Side-chain preferences of a minibinder against an ArsR/SmtB family transcription factor

The target is an ArsR/SmtB family transcription factor from Roseobacteraceae.

Target sequence: MSNVDTVFSSLAHPVRRQILERLLDGPNTVNQLGADHDVSPGAISQHLKVLEQAGMIRRTLRGRQHLIELEKRGFQPVVSWVERYATFWNSNFISLGAFINREDSDEP

Starting minibinder sequence: SELDKLLKKLLKIADVLKIILRMNKDVTPEKADYKIESAKRIIEIGQKLQKYKDNAEKASKEDYKEAKKLFKELKKLNKIFNEMVEDDDKSQ

Modelled complex:
């Protein structure tokens, strides 16, 4: 279950955000991700497990190595959340505009 | 206020939003940063304008002039923000 709170929780740790930023450049093996970060191999594996369980990454077995890739669909709850707040914002924008324009009418 | 809650959430997820923006290959890190900072400014201006609206009975002419100035800036930023959404829709 990947909802917006799950996405936010999965990205609370700076190392997990750094992993995802690295994956923006393309797939990486677990060894490559471990070499790029100042954490133990066990810690990298646990971070990847958290991201995978949240749906933020996927694993593909290629030969004897696992390739780690971003899973764009896992970010959909954040996209949907932003869209809901965009609707809320547009309503507030109209209300603020009406307020400001009313004061103009009072100030001629 | 609802705008205060939104700003606090946006600040908490700014790094996530940067990652999402950069999934579009046409978005550089600098462009993603600009989009995030623009969104923060939109919310900040909205908070200030809401305070003027809530305190309209006590507002001075200087408060009103400042509110008009902020609203002009908000309109420009909101247009830019909406264009960014349209560009994302054109990406497959």
């Amino acid at each position: 279950m990947s909802n917006v709170d799950t996405v936010f929780s999965s990205l609370a740790h700076p190392v997990r955000r750094q992993i995802l930023e690295r994956l923006l450049d393309g797939p990486n093996t677990v060894n490559q991700l471990g070499a790029d970060h100042d954490v133990s191999p066990g810690a990298i594996s646990q971070h990847l497990k958290v991201l995978e369980q949240a749906g933020m990454i996927r694993r593909t077995l290629r030969g004897r190595q696992h390739l780690i890739e971003l899973e764009k669909r896992g970010f959909q709850p954040v996209v949907s959340w932003v869209e809901r707040y965009a609707t809320f914002w547009n309503s507030n924008f109209i209300s603020l505009g009406a307020f400001i324009n009313r004061e103009d009418s009072d100030e001629p | 206020s609802e705008l205060d809650k939104l700003l606090k959430k946006l600040l908490k997820i700014a790094d996530v939003l940067k990652i999402i923006l950069r999934m579009n290959k046409d978005v550089t890190p600098e462009k993603a940063d600009y989009k995030i900072e623009s969104a923060k400014r939109i919310i900040e201006i909205g908070q200030k304008l809401q305070k003027y609206k809530d305190n309209a009975e006590k507002a001075s002419k200087e408060d009103y002039k400042e509110a008009k100035k902020l609203f002009k800036e908000l309109k420009k930023l909101n247009k830019i923000f909406n264009e960014m959404v349209e560009d994302d829709d054109k990406s497959q």

Every structure and every change in binding described here is a computed prediction, and none has been measured.

The starting design serves as the first template, the best design so far, against which a variant is compared. The first variant carries F71→L in binder helix 3. The template cannot be placed reliably on the target, so the partners of F71 are unknown. In predicted binding, the variant underperforms the template. Leucine offers less hydrophobic surface than phenylalanine, but the variant also lacks a dependable pose, so no contact explains the result.

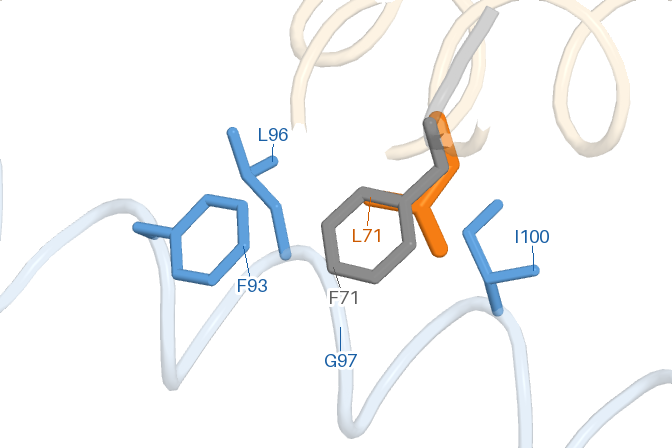
F71→L beside target F93, L96, G97 and I100, with the old side chain in gray, the new one in orange and target residues in blue. Only one of the repeated predictions is pictured each time, with dashes for its possible hydrogen bonds; only those that persist from model to model count as bonds in the text.

L3→R + R22→Q adds a positive charge near the start of helix 1 and removes one near its end, at positions with no assignable contacts. The modelled binder is likely looser than the template. Its placement remains uncertain, and the effects of the two mutations cannot be separated.

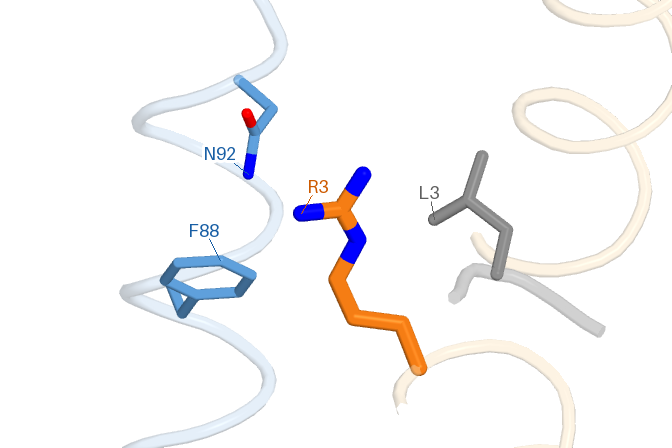
L3→R near target F88 and N92, with the old binder laid onto the new pose.

K53→L + A56→F makes two neighbouring positions on helix 2 more hydrophobic, neither with known partners. Judged against the template, the variant's predicted hold on the target is looser. No trustworthy pose emerges to show why the added nonpolar surface does not help.

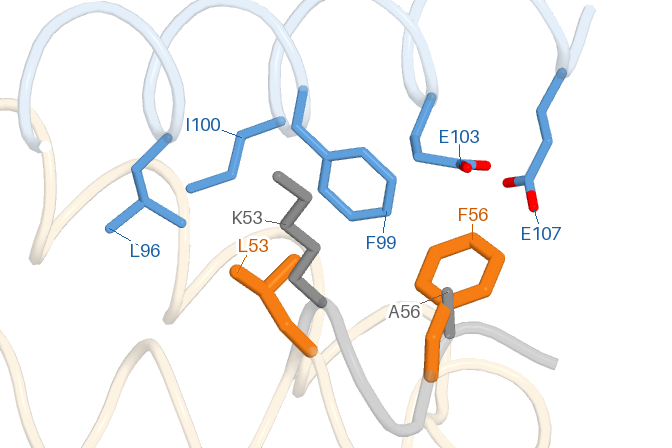
K53→L + A56→F near target L96, F99, I100 and E103, with the old binder laid onto the new pose.

V16→I adds one carbon to a helix 1 side chain whose contacts are undefined. The variant's computed binding parallels that of the template. Binder I16 rests against target L11, a reasonable pairing of aliphatic groups, but this brings no clear advantage and valine is retained.

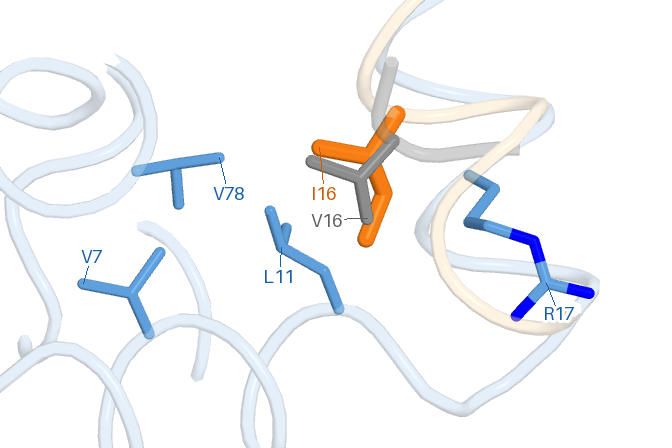
V16→I with target V7, L11, R17 and V78.

K9→R exchanges one basic residue for another in helix 1, again without known partners. The binder is predicted to be on par with the template. Its position on the target stays unresolved, and the conserved charge may be why little changes. Lysine is kept.

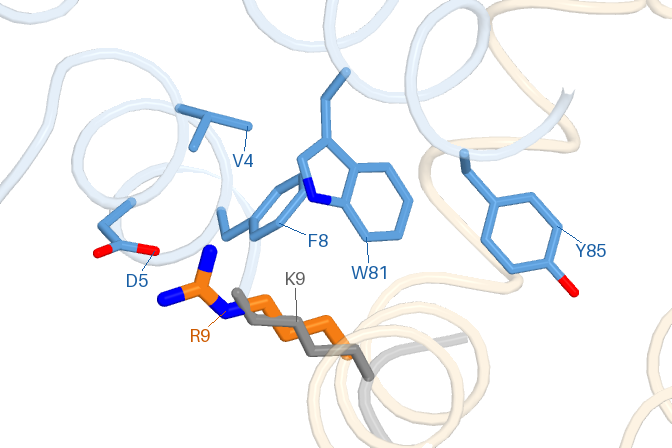
K9→R with target V4, D5, F8, W81 and Y85.

L17→M + R22→I puts a more flexible hydrophobic residue in the middle of helix 1 and replaces a charge near its end with a branched nonpolar group. Neither original residue has established contacts. Against the template, the expected hold is looser. The model gives no reliable arrangement, and although both variants that replace R22 fare worse, each carries a second mutation that could be responsible.

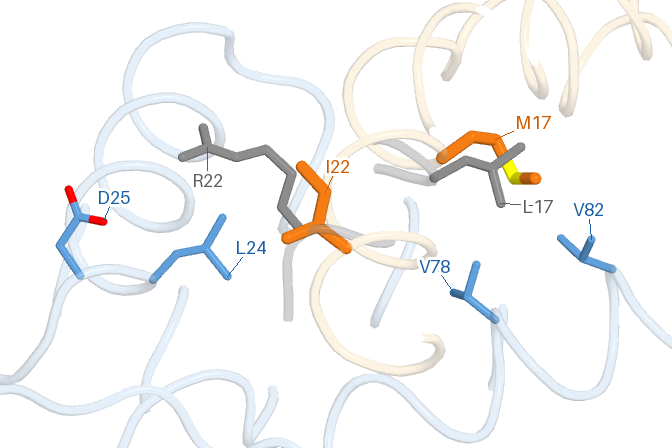
L17→M + R22→I with target L24, D25, V78 and V82.

I42→M replaces a β-branched residue of helix 2, its contacts likewise unknown, with a longer, unbranched one. In predicted binding, this variant far outperforms the template. The complex now takes a well-defined pose, with binder M42 lying against target W89. Methionine's flexible, sulfur-containing chain often suits aromatic rings, and it may fit the indole in a way isoleucine cannot. This variant becomes the template.

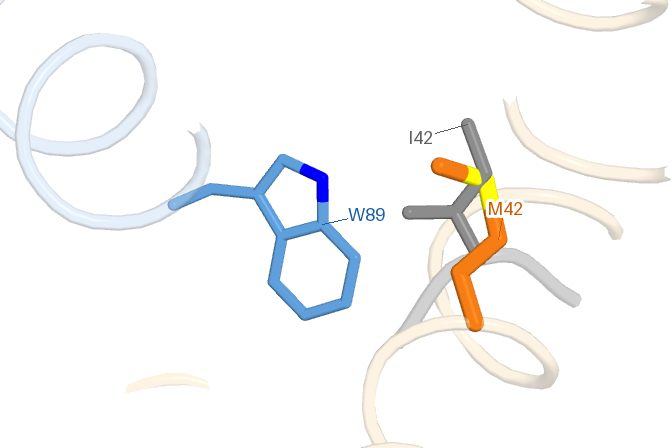
I42→M with target W89.

Y64→K alters a helix 3 tyrosine that leans on target E103 and forms hydrogen bonds with target D104, including its backbone. The computed binder is likely on par with the template. K64 only grazes the two acidic residues, while binder Y52 gains a contact with E103. That contact, together with a positive charge near an acidic patch, may offset the lost hydrogen bonds. Y64 stays.

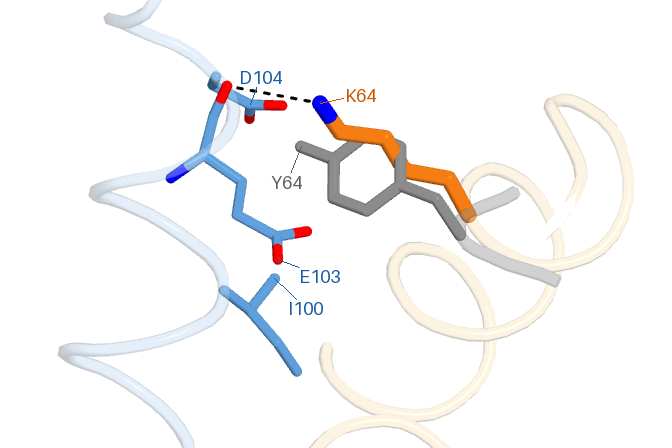
Y64→K with target I100, E103 and D104.

I19→D introduces a carboxylate in helix 1, where isoleucine sits against target R17, L20 and E21. Judged against the template, the predicted hold is far looser, and the binder can no longer be placed with confidence. Aspartate probably fails to cover the nonpolar L20 and may be repelled by E21, costs that the nearby R17 seems unable to repay.

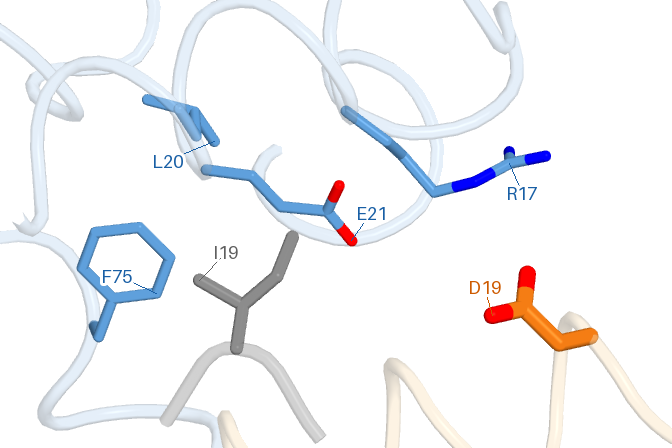
I19→D near target R17, L20, E21 and F75, with the variant laid onto the earlier design's pose.

G46→S adds a small polar side chain in helix 2, where glycine makes only glancing contact with target L96. The variant's modelled binding falls short of the template's. S46 touches target W89, but binder L3 loses that residue, and binder Y52 loses target F99 and I100. Changes so widely spread suggest that even a small side chain here shifts the way the helices meet the target.

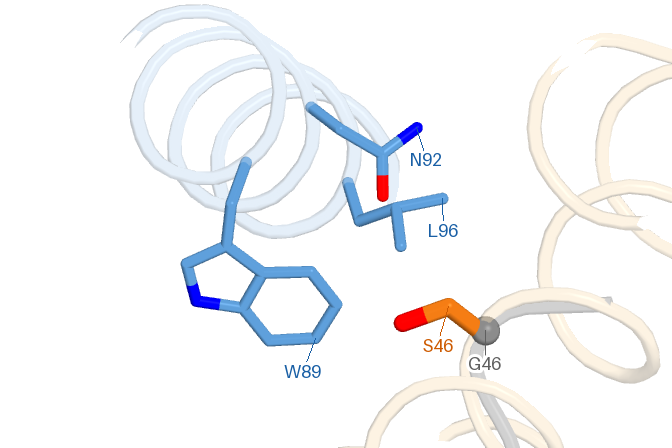
G46→S with target W89, N92 and L96.

I13→L moves the branch point of a helix 1 side chain that contacts target F8 and W81. The binder is predicted to be tighter than the template. L13 keeps W81 and meets target V4 and V78 in place of F8, while binder I19 gains target F75. Since the two residues have the same size, the benefit probably comes from shape, or from leucine's greater preference for helices. L13 joins M42 in the template.

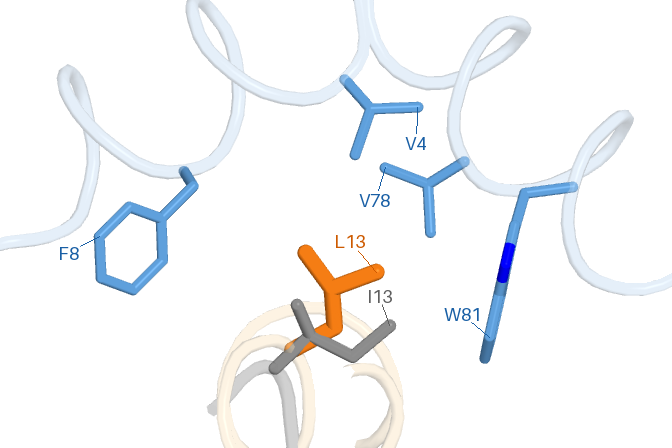
I13→L with target V4, F8, V78 and W81.

L6→V + K68→Y changes two separate regions. L6 in helix 1 lies among target W81, Y85 and F88, and K68 in helix 3 forms salt bridges with target D104 and E107. Relative to the template, the computed hold is much looser. V6 no longer reaches F88, and Y68 trades the salt bridges for contact with target I100. Binder Y52 also loses I100, and binder Y64 loses its hydrogen bonds to D104. Thinner packing against the aromatic rings and lost charge pairing are both plausible causes, and neither is isolated.

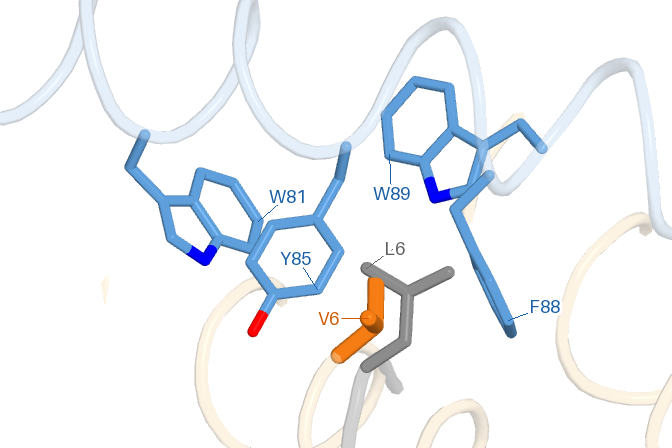
L6→V with target W81, Y85, F88 and W89.

D88→L + D89→K replaces two aspartates at the end of helix 3, neither in steady contact with the target. The variant's predicted binding far outperforms that of the template. L88 settles against target V79 and V82, and K89 against target E83. Elsewhere, binder F81 gains target A86 and W89 and binder M23 gains target L24, although binder L13 loses target V78. A nonpolar residue and a basic one probably suit this patch of valines and glutamate better than two acids do, though their separate shares are unknown. Both mutations enter the template.

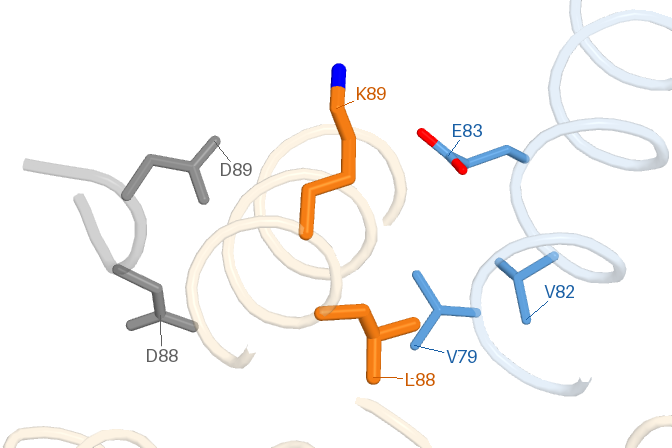
D88→L + D89→K near target V79, V82 and E83, with the old binder laid onto the new pose.

V16→P places proline within helix 1, where valine now touches target L11 and V78. The modelled binder is likely on par with the template. P16 contacts target V7 and L11, binder L13 exchanges target F8 for V78, and binder M23 loses target L24. Valine, isoleucine and proline all reach L11, so a modest nonpolar group may suffice here. Proline usually strains a helix, but no net cost is apparent. V16 remains.

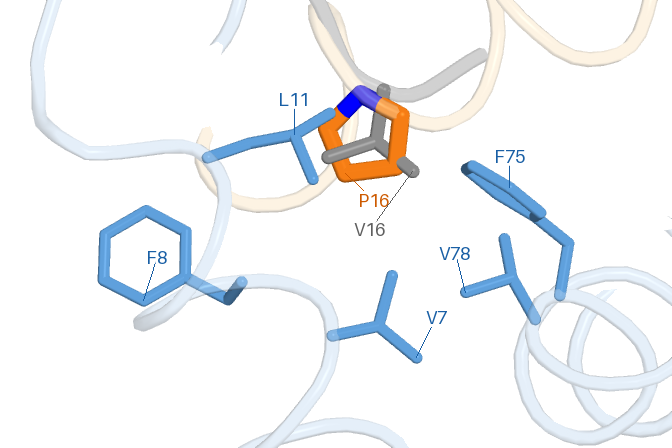
V16→P with target V7, F8, L11, F75 and V78.

Y52→L substitutes an aliphatic side chain for a helix 2 ring that rests on target F99. Judged against the template, the expected hold is neither firmer nor looser. L52 still meets F99, which binder Y64 now also touches while giving up a hydrogen bond to target D104, and binder M23 loses target L24. Position 52 appears not to require an aromatic ring, but the mutation is not adopted.

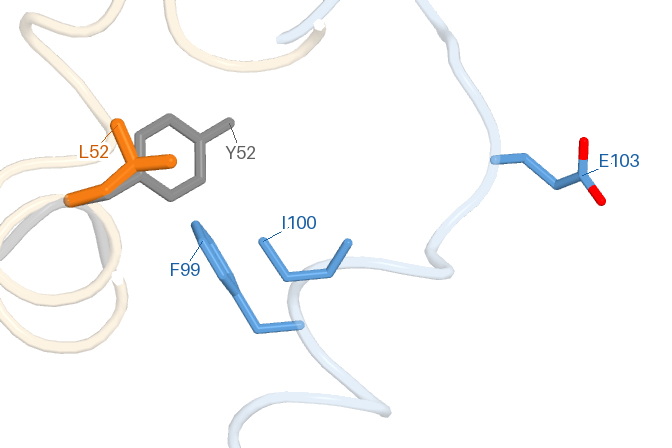
Y52→L with target F99, I100 and E103.

In Q50→I + F71→M, the helix 2 glutamine only brushes target N92 and L96, whereas the helix 3 phenylalanine lies against target F93, L96, G97 and I100. Predicted binding parallels that of the template, which is kept. I50 engages L96 and M71 retains all of phenylalanine's partners, while binder M23 loses target L70. Methionine may have a reach that leucine lacked at position 71, but the earlier template was different, and I50 could be masking a loss.

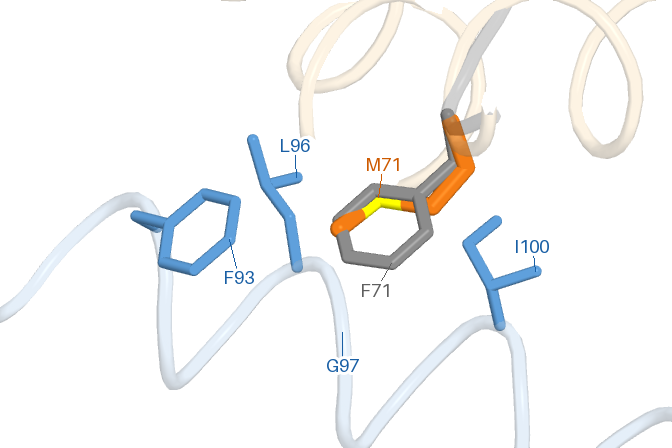
F71→M with target F93, L96, G97 and I100.

Y64→K + K75→E again removes the tyrosine that engages target E103 and D104, and reverses the charge of a helix 3 lysine lying on target F93. The binder is computed to be about level with the template. K64 scarcely reaches E103, but binder Y52 now packs against that residue and hydrogen-bonds to it, perhaps in compensation. E75 keeps the F93 contact, which suggests that it does not depend on the sign of the charge. Neither mutation is carried forward.

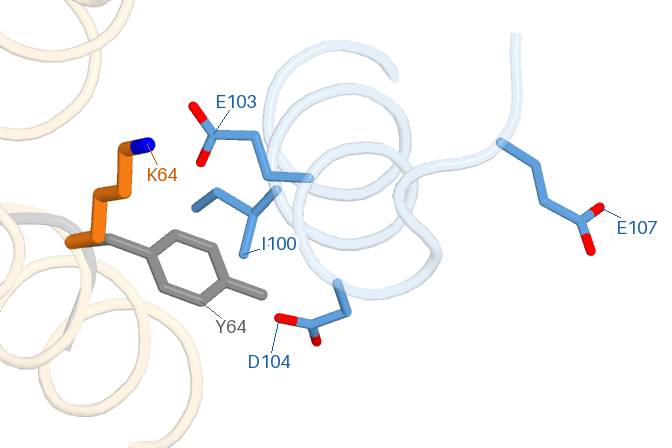
Y64→K with target I100, E103, D104 and E107.

K75→D + K89→R changes two helix 3 lysines, which contact target F93 and E83 respectively. Compared with the template, the predicted hold is neither firmer nor looser. D75 still touches F93, as lysine and glutamate do, while R89 only skims target V79 and E83. Arginine preserves the positive charge near E83, which may be enough. The template is unchanged.

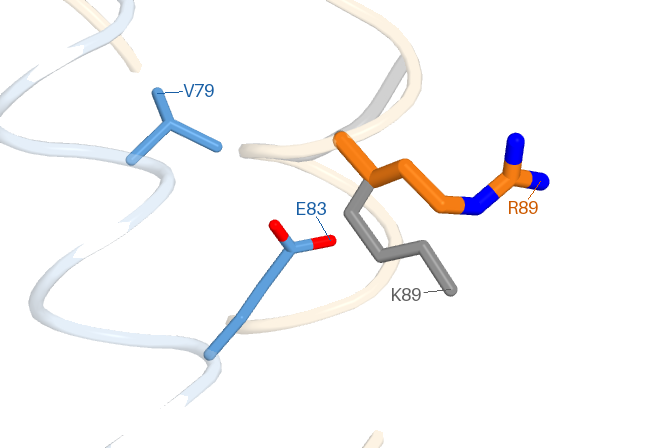
K89→R with target V79 and E83.

M23→Y puts an aromatic ring at the end of helix 1, where methionine sits among target L24, L70, K72 and F75. In computed binding, the variant underperforms the template. Y23 loses F75 while keeping the other partners. Binder K25 gains a hydrogen bond to the backbone of target L24, but binder R22 loses its salt bridge with target E21. The rigid ring probably fits this pocket less well than methionine does and displaces its neighbours.

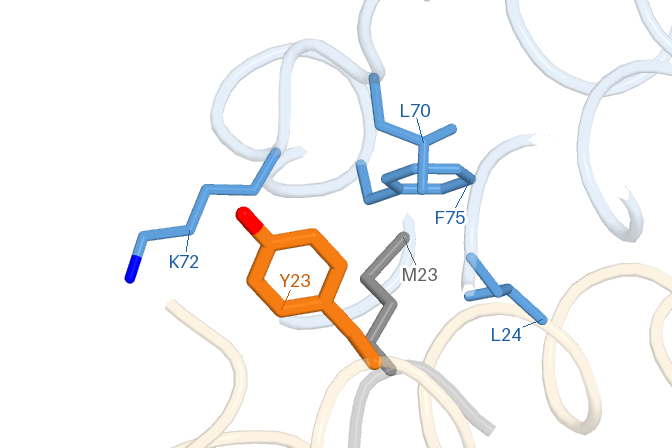
M23→Y with target L24, L70, K72 and F75.

The best design overall carries I13→L + I42→M + D88→L + D89→K. It has a confidently modelled interface and is predicted to bind far better than the starting design.

Final sequence: SELDKLLKKLLKLADVLKIILRMNKDVTPEKADYKIESAKRMIEIGQKLQKYKDNAEKASKEDYKEAKKLFKELKKLNKIFNEMVEDLKKSQ

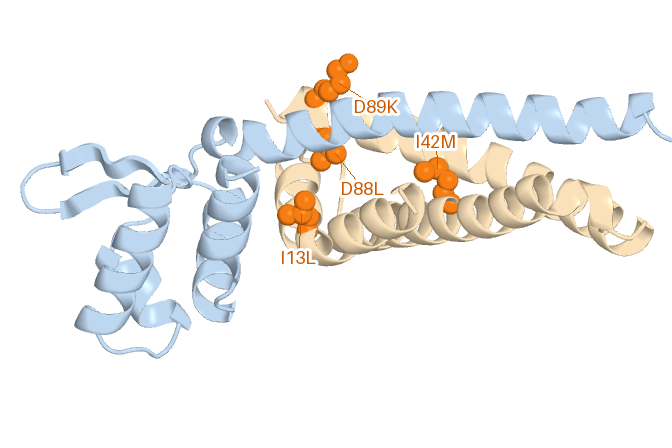
The whole final complex, with the target in pale blue, the binder in pale orange and the side chains that differ from the start as orange spheres.

The predictions favor a binder that covers the target's hydrophobic helical surfaces with nonpolar side chains of suitable shape. On binder helix 1, this means leucine at 13 against target V4, F8 and W81, a hydrophobic residue at 19 against target L20 and F75, and a flexible methionine at 23 between target L24, L70 and F75. Binder L6 adds cover for target W81 and Y85. On helix 2, methionine at 42 against target W89 gives the largest predicted gain traceable to one mutation, and glycine is preferred to serine at 46. On helix 3, a large nonpolar residue at 71 spans target F93 to I100, and leucine at 88 with a basic residue at 89 is favored as a pair beside target V79, V82 and E83.

Complementary charges border this surface in the model, with binder K12, D15, R22 and K68 pairing with target D5, R17, E21 and D104 respectively, although none is tested alone. Binder positions 16, 52, 64 and 75 tolerate the substitutions tried. The predictions disfavor aspartate at 19, tyrosine at 23, serine at 46, the shortening of L6 together with the loss of K68 and, at least in the starting design, leucine at 71.